# Recognition of a GAF domain-containing protein by a nanobody

A protein surface that mixes hydrophobic side chains with arginines and exposed backbone poses a chemical problem: a partner must cover the nonpolar parts without leaving polar groups stripped of water and unpaired. The target here, a GAF domain-containing protein from Actinomycetes, presented such a surface to a nanobody of 120 residues.

Target sequence: MRSRVVPDDGRRAVGRALALGVVGVGGRLDAEPADLAAAVAAVATRHDERTAARLERFAAVPDGAEAWTRDADGVFHRGVLTGGWRHDPDPLAWELDLTHVRPCRWDAAAPPPAVVEAFARGGLNFQRVRRA

Starting nanobody: QVQLVESGGGLVQAGGSLRLSCAASGFTLSKMYNAWYRQAPGKQRELVAAININGITFYADFVKGRFTISRGNAKNTVYLQMNSLSVEDTAVYYCATYDQRGTYGDFYYWGQGTQVTVSS

All structures and binding effects described here were predicted by computation, and none was measured in a laboratory. Residues were numbered sequentially along each chain, without an antibody numbering scheme. Each mutant was made from the running best and compared with it. The mutations fell in the binder's three recognition loops, CDR1, CDR2 and CDR3.

## CDR2 and the target helix

Together, N52G and F58W within the binding region were predicted to strongly disfavor binding to the target. In the starting CDR2, N52 hydrogen-bonded to the backbone of target L18 and lay against L18 and A19, while binder F58 rested on the target's helical residues G15, R16, A19 and L92.

The mutant could not be placed reliably on the target. Glycine removed a hydrogen-bonding side chain, and tryptophan may have been too bulky for the space against the helix, but the two effects could not be separated. The starting design remained the running best.

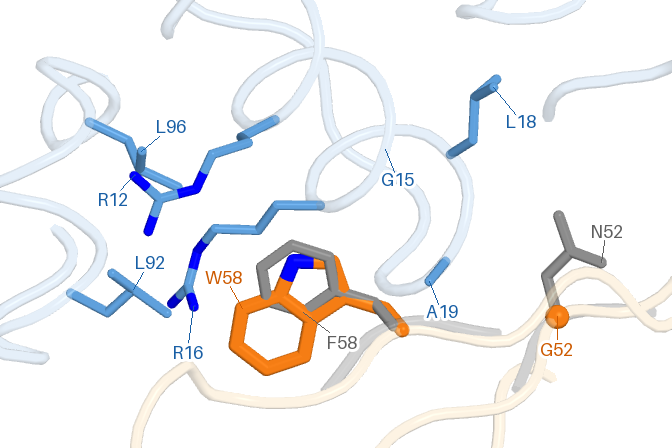
F58W and N52G laid onto the earlier pose near target G15, R16, L18, A19 and L92, with old side chains in gray, new ones in orange and target residues in blue. Only one of the repeated predictions is pictured each time, with dashes for its possible hydrogen bonds; the text follows the consensus of the predictions, so the two can differ.

## CDR3 and the target's polar groups

For the Q100N mutant, the predicted strength of binding grew substantially. Binder Q100 had hydrogen-bonded to the backbone of target G21 and C104 and leaned on R105. Asparagine, which carries the same amide on a chain one methylene shorter, kept both backbone bonds and added one to target T82.

The shorter reach probably placed the amide better among these partners. The gain came despite the loss of the packing against target R105 and of a hydrogen bond from binder Y33 to the backbone of target W106. Q100N was carried forward.

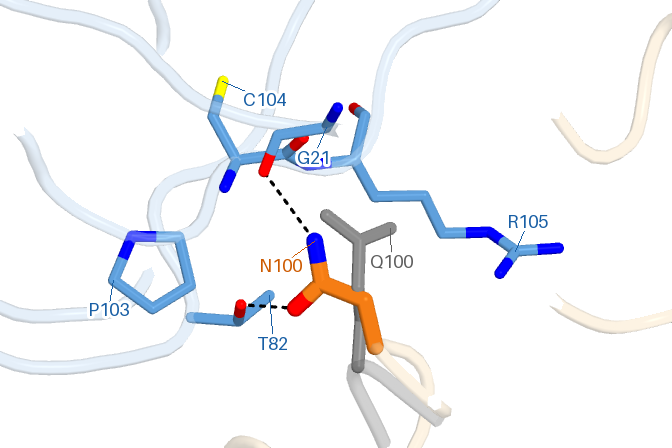
Q100N among target G21, T82, P103, C104 and R105.

In the mutant combining G102V and Y108D, the modelled interaction with the target was greatly weakened. Binder G102 had made no lasting contact, whereas Y108 had hydrogen-bonded to target R86. Aspartate might seem a natural partner for arginine, but it reaches much less far than tyrosine, and valine may have restricted a loop conformation that glycine allowed. No dependable bound structure emerged to test either idea, and both mutations were dropped.

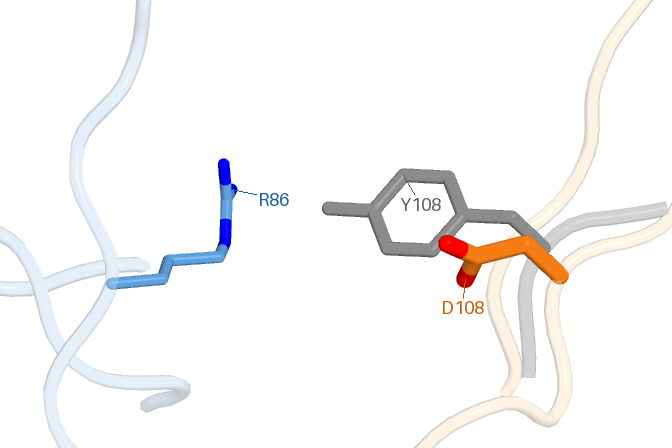
Y108D laid onto the earlier pose beside target R86.

## Around target L20 and G21

The thing to know about Y33P with N52S is that the pair strengthened the predicted interaction. In CDR1, Y33 had covered target A19, L20 and G21, whereas proline touched only L20. In CDR2, serine gave up the asparagine's bond to the backbone of target L18, stayed against A19 and formed a backbone-to-backbone hydrogen bond with it. Binder L47 lost its contact with target L20.

Smaller side chains may have let the binder's main chain settle closer to the end of the helix, although neither mutation could be credited alone. Both entered the running best.

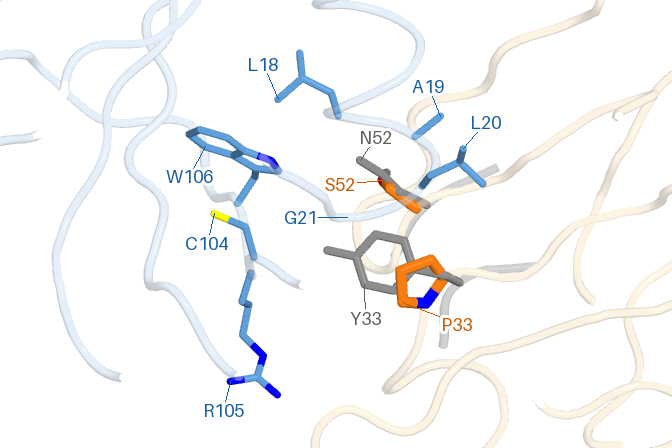
Y33P and N52S with target L18, A19, L20, G21 and W106.

Following I56V and Y98N, the binder was expected to bind much more weakly. Valine at position 56 still met target L18, as isoleucine had. Binder Y98, however, had lain against target L20 and P103, and asparagine held no steady contact there. The binder's framework also lost contacts, Q44 with target P89 and P91, and L47 with target D90.

Removal of an aromatic ring from a nonpolar patch seemed the likelier cause, though I56V may have contributed. The pair was discarded.

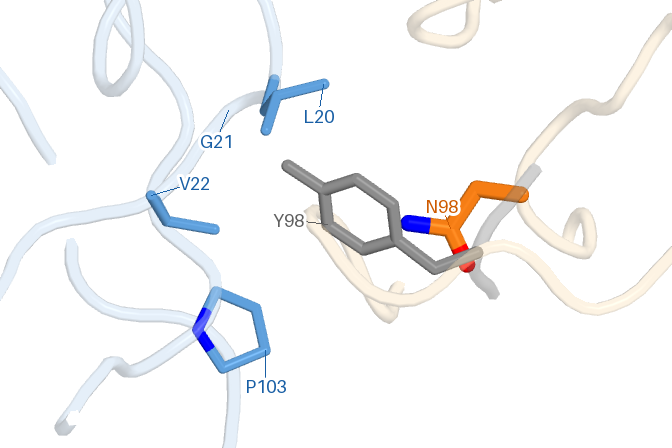
Y98N facing target L20, G21, V22 and P103.

Within CDR3, N100Y and Y108V had a roughly neutral influence on computed binding. In the model of the running best at this stage, N100 only grazed target T82, P103 and R105. Tyrosine spread over target G21, C104 and R105 and bonded to T82 through its own backbone. Meanwhile, valine at binder position 108 gave up the hydrogen bond and nearly all the packing with target R86.

A gain at one position may have offset a loss at the other, or both effects may have been small. The running best was unchanged.

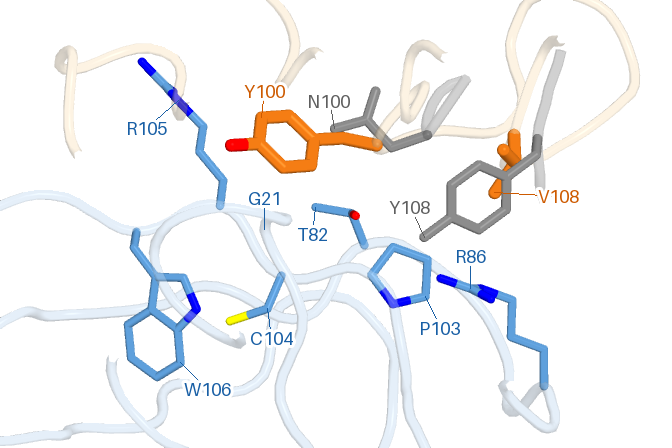
N100Y and Y108V with target G21, T82, R86, C104 and R105.

For the mutant carrying K31S and Y98F, the predicted strength of binding grew. Binder position 31 had no persistent contact as either lysine or serine. At position 98, phenylalanine stayed on target L20 but no longer lay against P103.

The contacts did not explain the gain. Removing a hydroxyl may have made the ring cheaper to bury, and removing a positive charge may have suited an arginine-rich target. Both mutations were carried forward.

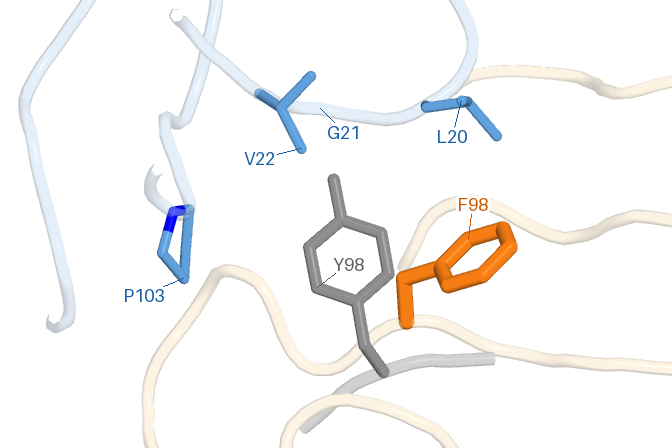
Y98F beside target L20, G21, V22 and P103.

## The helix face and the neighboring strand

In the S52K and Y59L mutant, the computed interaction was severely weakened. Binder S52 had sat against target A19, and the backbone of binder Y59 had hydrogen-bonded to target R12. The mutant had no credible bound arrangement. A long, charged lysine plausibly fitted poorly so close to the helix, while leucine, though still capable of a backbone bond, could have altered the local structure. Neither was kept.

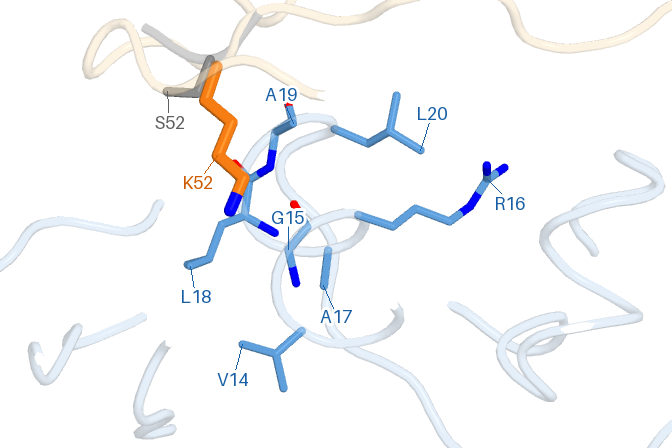
S52K laid onto the earlier pose along target residues V14 to L20.

The point about F58D with R101S is that the pair sharply weakened the predicted interaction. The ring of binder F58 had nestled among target R12, G15, R16 and L92, and binder R101 had rested on target R105. The mutant's position on the target was left uncertain.

Nearby arginines might appear to invite an aspartate, but their aliphatic stems and flat guanidinium groups also make good surfaces for an aromatic ring. Loss of that packing was a plausible cause, although this mutant alone could not exclude R101S. The running best stood.

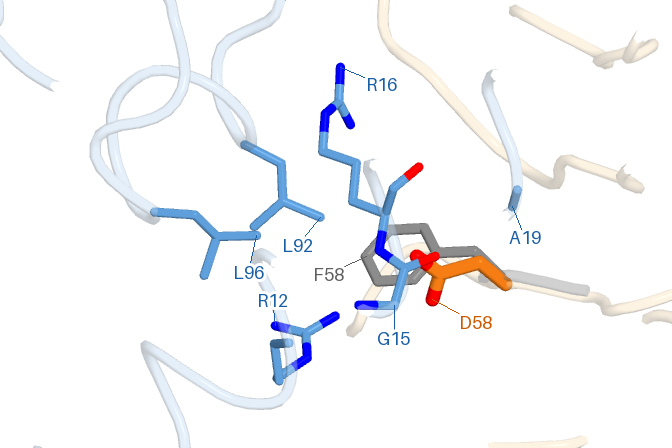
F58D laid onto the earlier pose among target R12, G15, R16 and L92.

Following F58D and N100T, the binder was predicted to bind far more weakly, again without a trustworthy model of the complex. In the running best, N100 lay against target G21 and C104, bonded to the backbone of C104, and used its own backbone to bond to target T82. Threonine, which branches close to the main chain and lacks the amide, may not have reproduced this arrangement. Because the ring at position 58 was removed too, its share of the loss was unknown, and the pair was set aside.

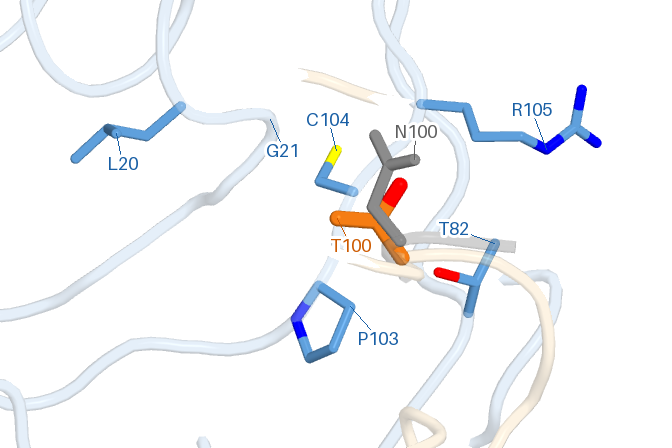
N100T laid onto the earlier pose near target G21, T82, C104 and R105.

Within CDR3, N100D and F107I strongly disfavored modelled binding. Aspartate kept the backbone bond to target T82 and formed a salt bridge with R105, but lost the asparagine's contacts with G21 and C104. Binder F107 had covered target V22, R86 and P103, whereas isoleucine found no stable partner. Elsewhere, binder I53 replaced R101 against target R105, and binder E46 left target P91.

An exposed salt bridge often yields little, since both charges are already well solvated, and this one apparently could not repay the lost contacts. Neither mutation was retained.

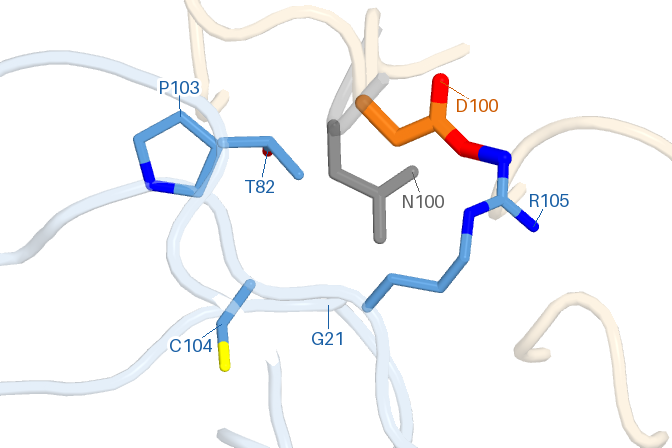
N100D with target G21, T82, P103, C104 and R105.

For the S52G and F98Y mutant, the expected strength of binding shrank. Glycine only brushed target L18 and A19, where serine had sat against A19, and binder N54 lost its hydrogen bond to the backbone of target W106. The restored tyrosine still met target L20. A looser CDR2, the returning hydroxyl or both could have been responsible, and the running best kept S52 and F98.

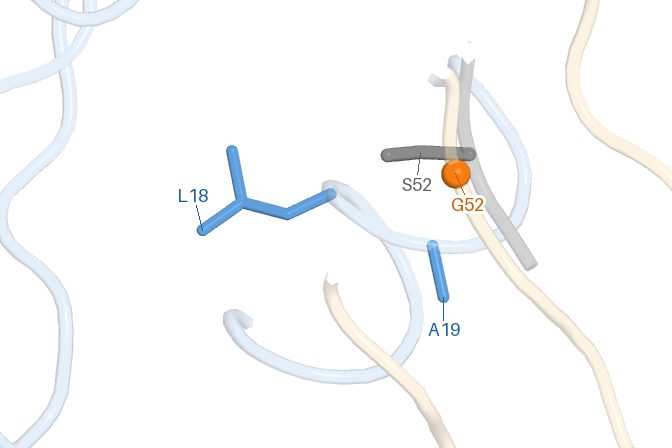
S52G beside target L18 and A19.

In the F58Y mutant, the predicted interaction was greatly weakened. The only addition was a hydroxyl on the ring that had fitted among target R12, G15, R16 and L92, yet no convincing complex was obtained. Here the effect belonged to a single mutation. The site probably lacked either room or a hydrogen-bond partner for the hydroxyl, a reading consistent with the earlier mutants containing bulky tryptophan or polar aspartate. Phenylalanine stayed.

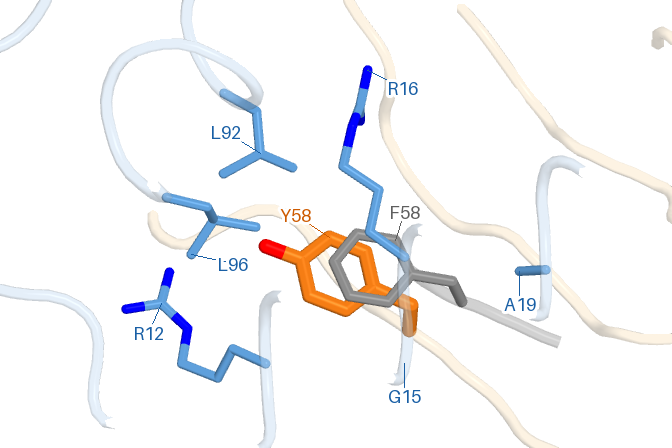
F58Y among target R12, G15, R16, A19, L92 and L96.

## Along the CDR3 loop

The thing to know about T103I is that it left the computed interaction essentially alone. Neither threonine nor isoleucine at this binder position made sustained contact with the target, so the added hydrophobic surface presumably had nothing to cover. The mutation was not adopted.

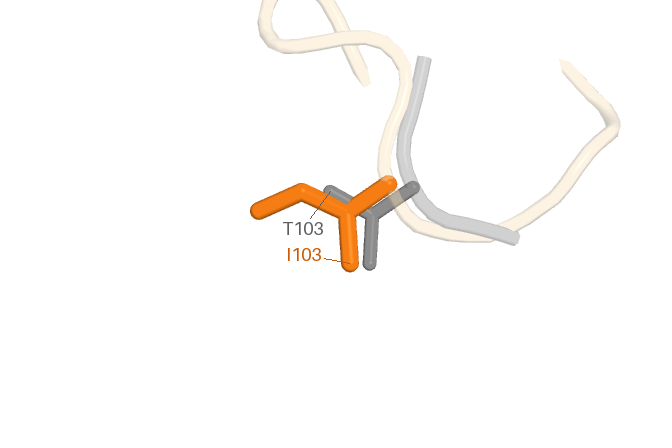
T103I in the binder, with no target residue near enough to be drawn.

Following F107W and Y108G, the binder was predicted to bind about as strongly as before. Tryptophan kept the phenylalanine's contact with target R86 but not those with V22 and P103. Binder Y108 by then only skimmed target D88, so glycine had little to give up. Binder N100 also lost its hold on target C104, and binder R101 its contact with target R105.

The contacts did not explain why these losses cost so little, although keeping an aromatic ring against target R86 may have helped. The running best was retained.

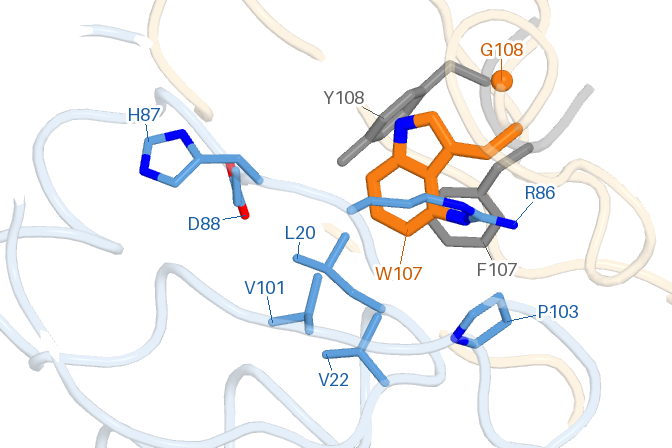
F107W and Y108G near target V22, R86, D88 and P103.

On its own, R101S had an approximately neutral influence on predicted binding. Arginine had rested against target R105, whereas serine made only glancing contact with T82 and R105, and the backbone bond from binder Y59 to target R12 disappeared. Packing between two like charges may have been worth little. This result also pointed to F58D as the main liability in the earlier mutant that combined it with R101S. The serine was not carried forward.

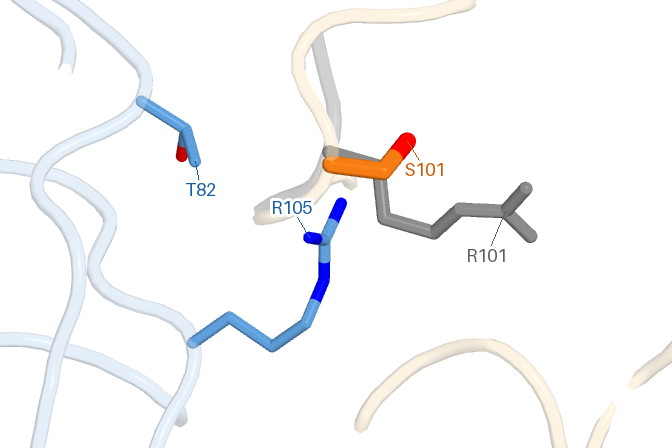
R101S beside target T82 and R105.

## The whole interface

The best design overall carried K31S, Y33P, N52S, Y98F and Q100N. It was predicted to bind far better than the starting nanobody, and its interface was modelled with confidence.

Final nanobody: QVQLVESGGGLVQAGGSLRLSCAASGFTLSSMPNAWYRQAPGKQRELVAAISINGITFYADFVKGRFTISRGNAKNTVYLQMNSLSVEDTAVYYCATFDNRGTYGDFYYWGQGTQVTVSS

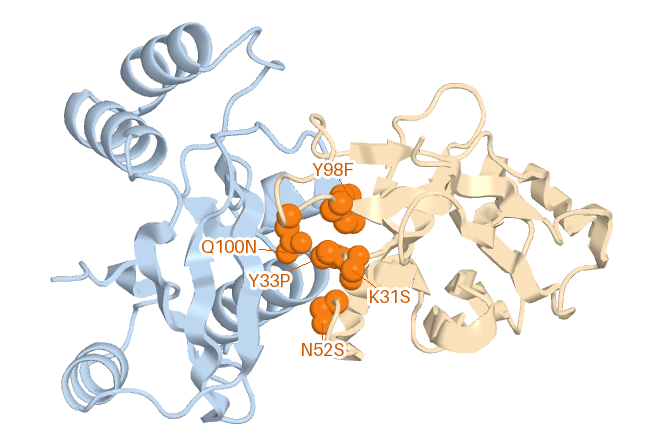
The final complex, with the target in pale blue, the binder in pale orange and the side chains that differ from the start as orange spheres.

The predictions favored a binder that set aromatic rings against separate patches of the target. The clearest preference was for phenylalanine at binder position 58, against target R12, G15, R16 and L92. Paired mutations also supported a ring at position 98, preferably phenylalanine, on target L20, and phenylalanine or tryptophan at position 107 against target R86.

Between the rings, the models favored compact P33 and S52 against target L20 and A19, and asparagine at position 100 beside target G21, T82 and C104, where tyrosine was tolerated in one pairing. Around them, binder Q44, E46 and L47 held the target's P89 to P91 stretch, and binder D61 formed a salt bridge with target R12. Binder positions 101 and 103 accepted the single substitutions tried.

The predictions argued most firmly against a larger or more polar residue at position 58. With the uncertainty of double mutants, they also argued against glycine or lysine at position 52, against removing the rings at positions 98 and 107, and against introducing aspartate merely because a target arginine lay nearby.